# Designing a minibinder against YsnE

The target is the putative N-acetyltransferase YsnE from Pseudoalteromonas.

Target sequence: MQLVSLDANDQHVISLFAEIDRLMNSLYPIASDQSLDLSELNQPNVHAIGLLTDEGIIACGAIVKKFESSLYGEIKRVYVKPTHRGKGLSRRIMQNLMYWAGQAQIPLLRLETGSKQTESINLYESLGFERCECFGRYRDNPLSVFMELPLSTAS

Starting binder sequence: SELQKKLIEEMREEVEKQSPYLTKKQKEKLLEILKNYEKLTGLEFFLEYSDVIEEVFKTLRKKYGKENPIAKNVKRALRTALFKYVMNN

This is the structural model for those sequences.
Amino acid sequence: MQLVSLDANDQHVISLFAEIDRLMNSLYPIASDQSLDLSELNQPNVHAIGLLTDEGIIACGAIVKKFESSLYGEIKRVYVKPTHRGKGLSRRIMQNLMYWAGQAQIPLLRLETGSKQTESINLYESLGFERCECFGRYRDNPLSVFMELPLSTAS
Amino acid sequence: SELQKKLIEEMREEVEKQSPYLTKKQKEKLLEILKNYEKLTGLEFFLEYSDVIEEVFKTLRKKYGKENPIAKNVKRALRTALFKYVMNN
Repeated sequence: MQLVSLDANDQHVISLFAEIDRLMNSLYPIASDQSLDLSELNQPNVHAIGLLTDEGIIACGAIVKKFESSLYGEIKRVYVKPTHRGKGLSRRIMQNLMYWAGQAQIPLLRLETGSKQTESINLYESLGFERCECFGRYRDNPLSVFMELPLSTAS
Repeated sequence: SELQKKLIEEMREEVEKQSPYLTKKQKEKLLEILKNYEKLTGLEFFLEYSDVIEEVFKTLRKKYGKENPIAKNVKRALRTALFKYVMNN
């Protein structure tokens, strides 16, 4: 199992993002246009990683650097294939993104997740994330939970 | 580096400050990681230290309950020192 950067031209990455898109569309038919597109993976403000096996990429996650009112990193596309869940892979992905965020001098991490994604919410809380108000272009709605984690309390 | 050594010592000081809330084993784990920081990559150091912080959080939440802020406060203190190191190394 090897941690790799995600390449938008990699067929394993293309297939994985299509799988995630199908799931999100089935769960949220009236979807927010806040998802990370495959075409955005190679942009300099995007850091995306996955876990590569002989079965392909079985888990992934990304940070998008944003400079709206202040600098923060938005965590997006955190996913583990169903056949590989229950093995702490989402935690491993999150910890790697958090380390990279520290190296990149990102003082604050934020994310949006579905309000019924109880396991994900518990994971993020265990990592130190706390609930917050919607941010950026997100609007408040009952199907979304917004969370944040300060990495630096003094600049 | 001298900055690296300074930040490791600040992390050690934070561990000692939080000592009343750590089990003997948890304190020993944190101090051992800090003692051996040069033998680890930055990522390995971060992951090992973070794993112990999570263990501390879970132990304190079980001991004091979800409503008591002690587990979150201790975790925040240890994590703040860790990220100061990560952001400067």

All structures and binding effects here are computed, and only experiments could confirm them.

## Step 1

Q: What do the binder mutations E54K and R76H do together?

A: They are predicted to be neutral, so the starting design stays. Binder E54, in helix 3, only grazes target R91 and S126, whereas K54 packs against R91 despite their like charges. In helix 4, H76 gives up the arginine's salt bridge to target E130, which therefore seems dispensable here.

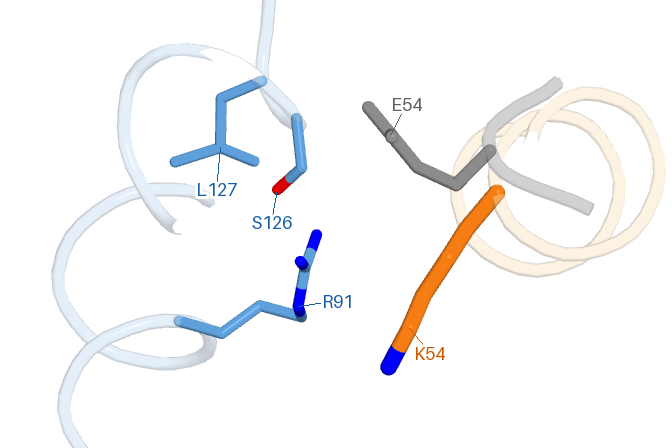
E54K beside target R91, S126 and L127, with the old side chain gray, the new one orange and target residues blue. The close-ups each come from a single predicted structure, whose polar contacts are dashed; the discussion ignores those that don't recur across predictions.

## Step 2

Q: How does the starting design respond to F46H and K58Y in helix 3?

A: The pair is predicted to impair binding greatly and is dropped. Binder F46 packs against target Q95, M98 and Y99. Histidine keeps Y99 and hydrogen-bonds to the Q95 backbone, but a smaller, polar ring probably suits this largely hydrophobic patch less well. Y58 removes a positive charge near target R91 yet makes little contact.

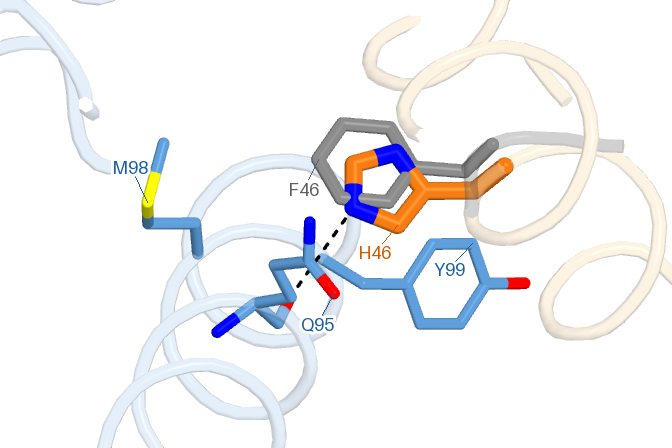
F46H with target Q95, M98 and Y99.

## Step 3

Q: What happens with F46L in helix 3 and V86I in helix 4?

A: The calculation strongly disfavors them, and neither is kept. Originally, F46 covers its patch while V86 rests on target Y99 and G102, its backbone hydrogen-bonded to Q103. The variant cannot be placed reliably on the target, so there are no new contacts to explain the result.

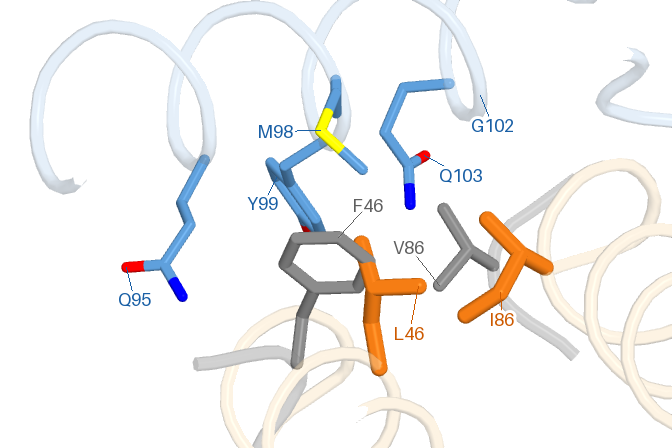
V86I and F46L with target Q95, M98, Y99, G102 and Q103.

## Step 4

Q: How does F46Y fare alongside R79Q in helix 4?

A: The result is a large predicted gain, and this becomes the best design so far. Y46 keeps an aromatic ring against target Q95 and Y99, though it loses M98. R79 only skims the target, while the shorter, neutral Q79 hydrogen-bonds to the backbone of target L127. Binder D51 also gains a salt bridge to target R91, and binder F57 packs on target S126. The new backbone bond plausibly helps, but neither mutation is tested alone.

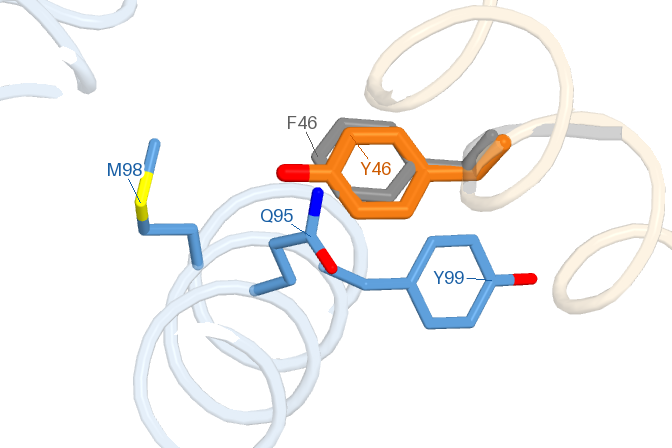
F46Y with target Q95, M98 and Y99.

## Step 5

Q: Starting from the design with Y46 and Q79, what do R61Q and V86A do?

A: They are predicted to destabilize the complex markedly and are discarded. In helix 3, R61 has only a marginal contact with target E125, and Q61 has no lasting one. A86 retains target Y99 and Q103 but no longer packs on G102. Glycine leaves its backbone exposed, and alanine may be too short to cover it.

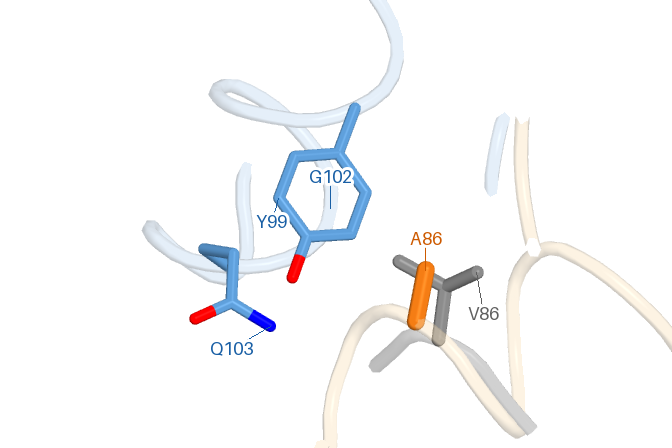
V86A with target Y99, G102 and Q103.

## Step 6

Q: What follows from D51L in helix 3 and F83I in helix 4?

A: A large predicted loss follows, so neither is retained. Binder D51 forms salt bridges with target R91 and R92 and a hydrogen bond with Q95, all of which leucine loses. Binder F83 spans target M98 and L151, but isoleucine reaches only L151. Either the missing charge or the reduced hydrophobic cover could be responsible.

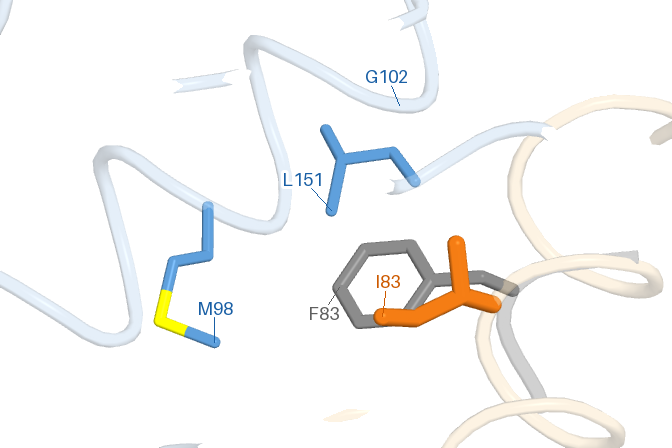
F83I with target M98, G102 and L151.

## Step 7

Q: What is the effect of L43V and Y46H, both in helix 3?

A: The combination is predicted to be strongly deleterious and is set aside. V43 still packs on target Y99, but the backbone hydrogen bond that L43 makes to it disappears. H46 again trades packing on target Q95 for a backbone hydrogen bond. As in step 2, histidine seems a poor substitute for a larger ring, though it has a partner mutation each time.

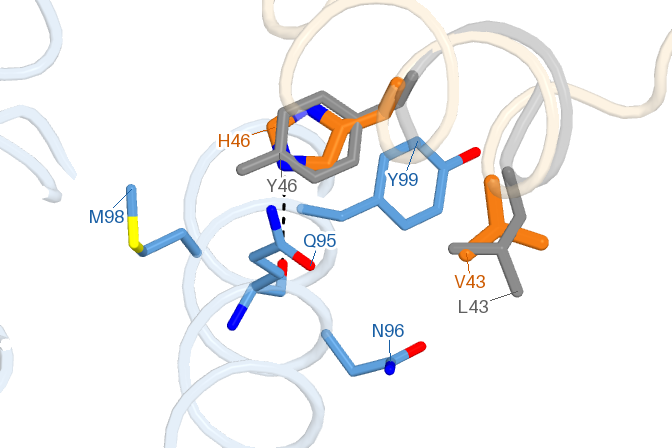
Y46H and L43V with target Q95, N96, M98 and Y99.

## Step 8

Q: How do G42L and E54D, also in helix 3, turn out?

A: They are heavily disfavored by the calculation, and the step 4 design stands. L42 packs on target Y99, which the glycine hardly reaches. In the best design so far, E54 forms a salt bridge with target R91 and a hydrogen bond with S126, and the shorter D54 keeps only the R91 interaction. Binder D51 also loses its salt bridges, perhaps because the added bulk shifts the helix.

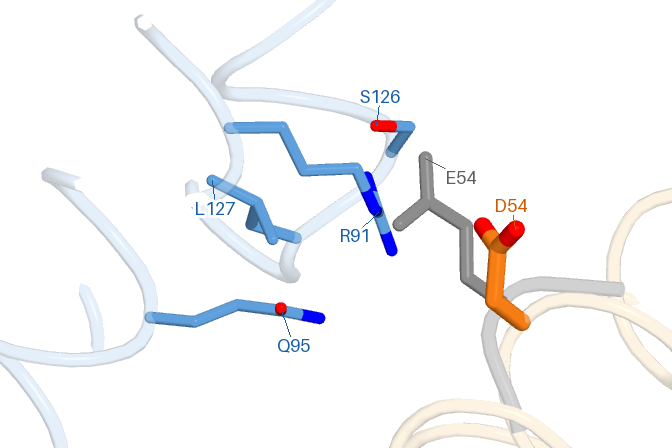
E54D with target R91, Q95, S126 and L127.

## Step 9

Q: What if E54D is paired with F57V, further along helix 3?

A: Predicted binding is essentially unchanged, and the pair is not adopted. D54 keeps the salt bridge to target R91 and hydrogen-bonds to Q95 instead of S126. V57 loses the phenylalanine's packing on target S126. Since aspartate is tolerated here, G42L looks the likelier cause of the loss in step 8.

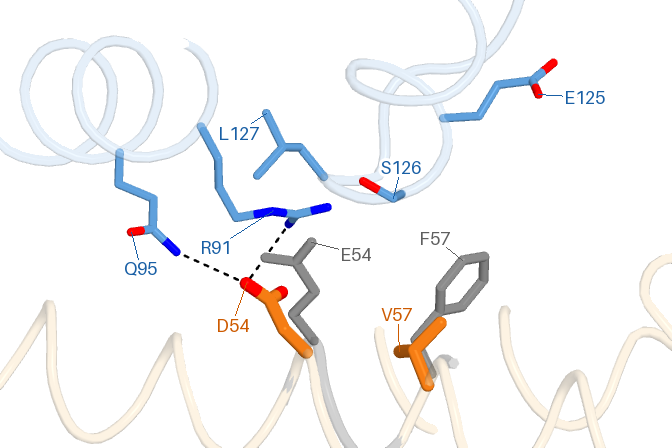
E54D and F57V with target R91, Q95, E125, S126 and L127.

## Step 10

Q: What comes of the neighboring helix 3 mutations Y46F and L47V?

A: They are predicted to improve binding, giving a new best design so far. The restored F46 regains target M98 alongside Q95 and Y99. L47 packs only on target Q95, while the compact V47 also meets R92. Binder L43 adds target N96 while losing its backbone bond to Y99, and binder F83 adds target L149. A closer overall fit may explain the gain, which belongs to the pair.

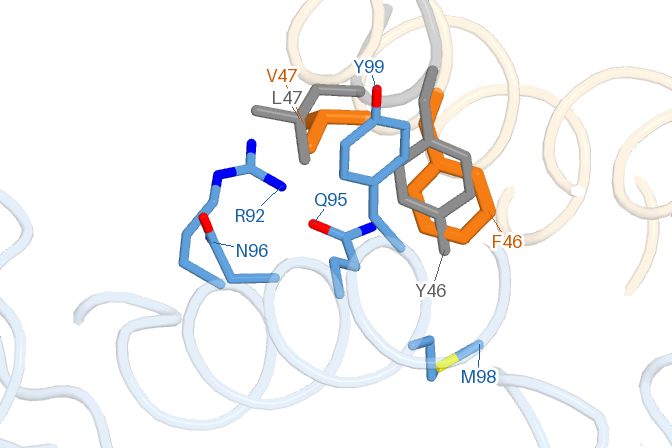
Y46F and L47V with target R92, Q95, N96, M98 and Y99.

## Step 11

Q: With F46, V47 and Q79 in place, what do G42L and M87Q do?

A: They are predicted to impair binding severely and are not carried forward. L42 again adds packing on target Y99. Late in helix 4, M87 lies against target G102, Q105, L151 and S152. Glutamine hydrogen-bonds to the L151 backbone but packs only on G102. A flexible nonpolar chain may fit better here, although G42L could also account for the loss.

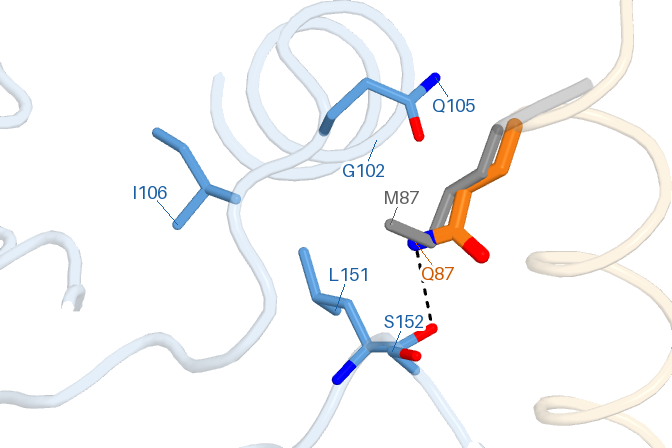
M87Q with target G102, Q105, I106, L151 and S152.

## Step 12

Q: How does the design take L43Y and F57R in helix 3?

A: The calculation shows no clear preference, so the step 10 design remains. Y43 packs on target N96 and Y99 as leucine does, and R57 takes over the phenylalanine's contact with target S126. Binder D51, E54 and R61 lose salt bridges while K75 gains contacts, suggesting some freedom in the polar pairings.

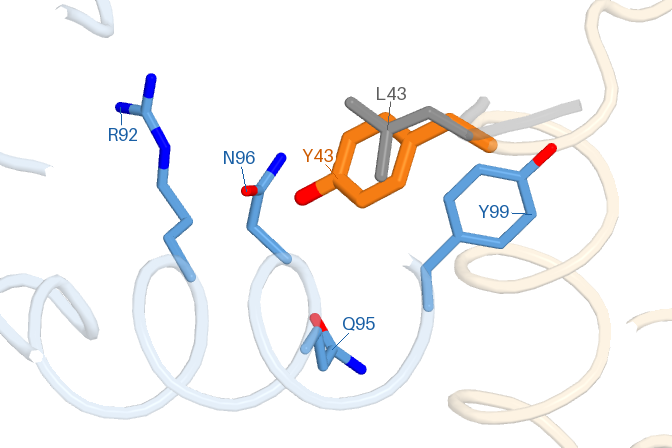
L43Y with target R92, Q95, N96 and Y99.

## Step 13

Q: What do Q79E and M87H bring to helix 4?

A: They bring a large predicted loss and are dropped. E79 loses the hydrogen bond to the backbone of target L127. Unlike glutamine, charged glutamate cannot donate to a backbone carbonyl, which may be why. The rigid H87 keeps only target S152 from methionine's broad footprint. Both changes plausibly contribute.

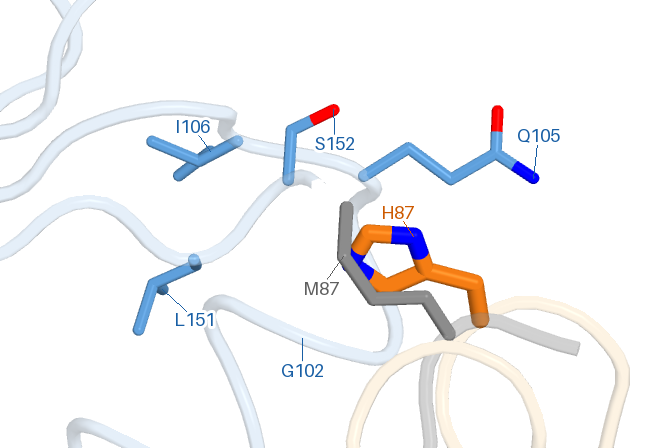
M87H with target G102, Q105, I106, L151 and S152.

## Step 14

Q: Where do L43A and V86Y leave the design?

A: They are predicted to destabilize the complex considerably, and neither is kept. A43 still touches target Y99 but loses leucine's reach to N96. Y86 packs on target Y99 and G102 like valine, yet the backbone hydrogen bond to Q103 is gone. The bulky ring may hold the end of helix 4 away from the target.

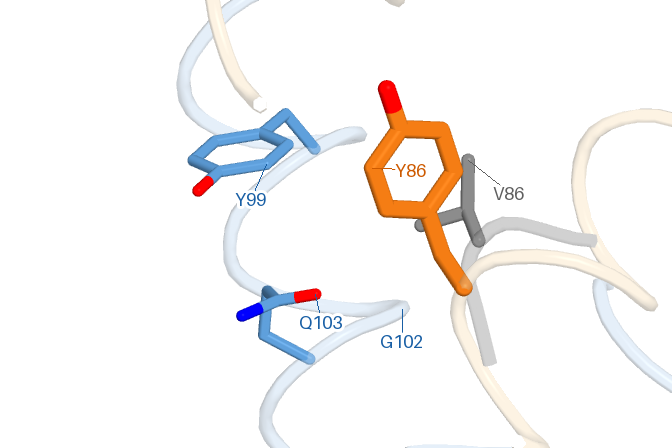
V86Y with target Y99, G102 and Q103.

## Step 15

Q: What about S50Q in helix 3 with N89R at the binder's C-terminus?

A: The predicted effect is neutral, and the best design so far is unchanged. S50 just brushes target Q95, whereas the longer Q50 packs on it and hydrogen-bonds to the L127 backbone. R89, like the asparagine, stays peripheral near target Q103. Binder D51 loses its salt bridge to target R92, possibly offsetting the new contacts.

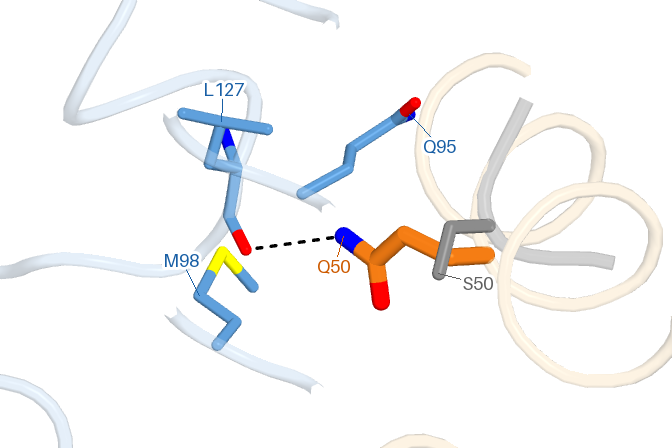
S50Q with target Q95, M98 and L127.

## What the target wants

The best design overall comes from step 10 and is strongly favored over the start, with a confidently predicted interface. Because position 46 returns to phenylalanine, it differs only by L47V and R79Q.

Final binder sequence: SELQKKLIEEMREEVEKQSPYLTKKQKEKLLEILKNYEKLTGLEFFVEYSDVIEEVFKTLRKKYGKENPIAKNVKRALQTALFKYVMNN

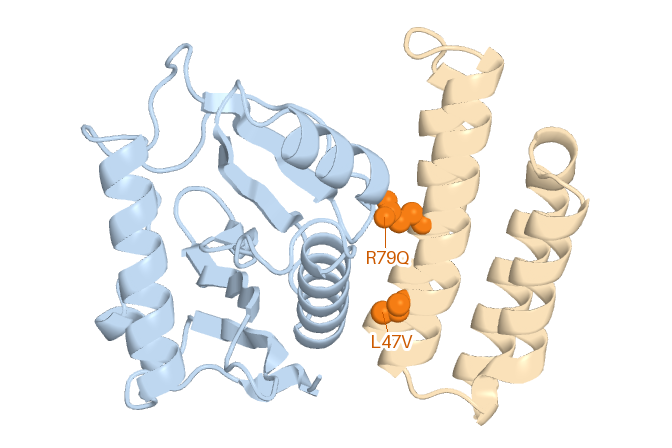
The whole final complex, with the target pale blue, the binder pale orange and side chains that differ from the start as orange spheres.

Mutations come in pairs, so preferences at single positions are inferences. The predictions favor hydrophobic cover from target M98 and Y99 across to G102 and L151. On the binder, that means phenylalanine or tyrosine at 46, leucine or tyrosine at 43, phenylalanine at 83, valine at 86 and methionine at 87, with a compact valine at 47 against target R92 and Q95.

Around this core, they favor binder D51 facing the target's R91, R92 and Q95, and a neutral Q79 bonding to the backbone of target L127. Binder positions 54 and 57 appear more permissive.

The calculations argue against histidine or leucine at binder position 46, leucine at 42 or 51, glutamate at 79, smaller residues at 43 or 83, resizing V86, and polar replacements for M87. An added hydrogen bond does not appear to make up for lost core packing.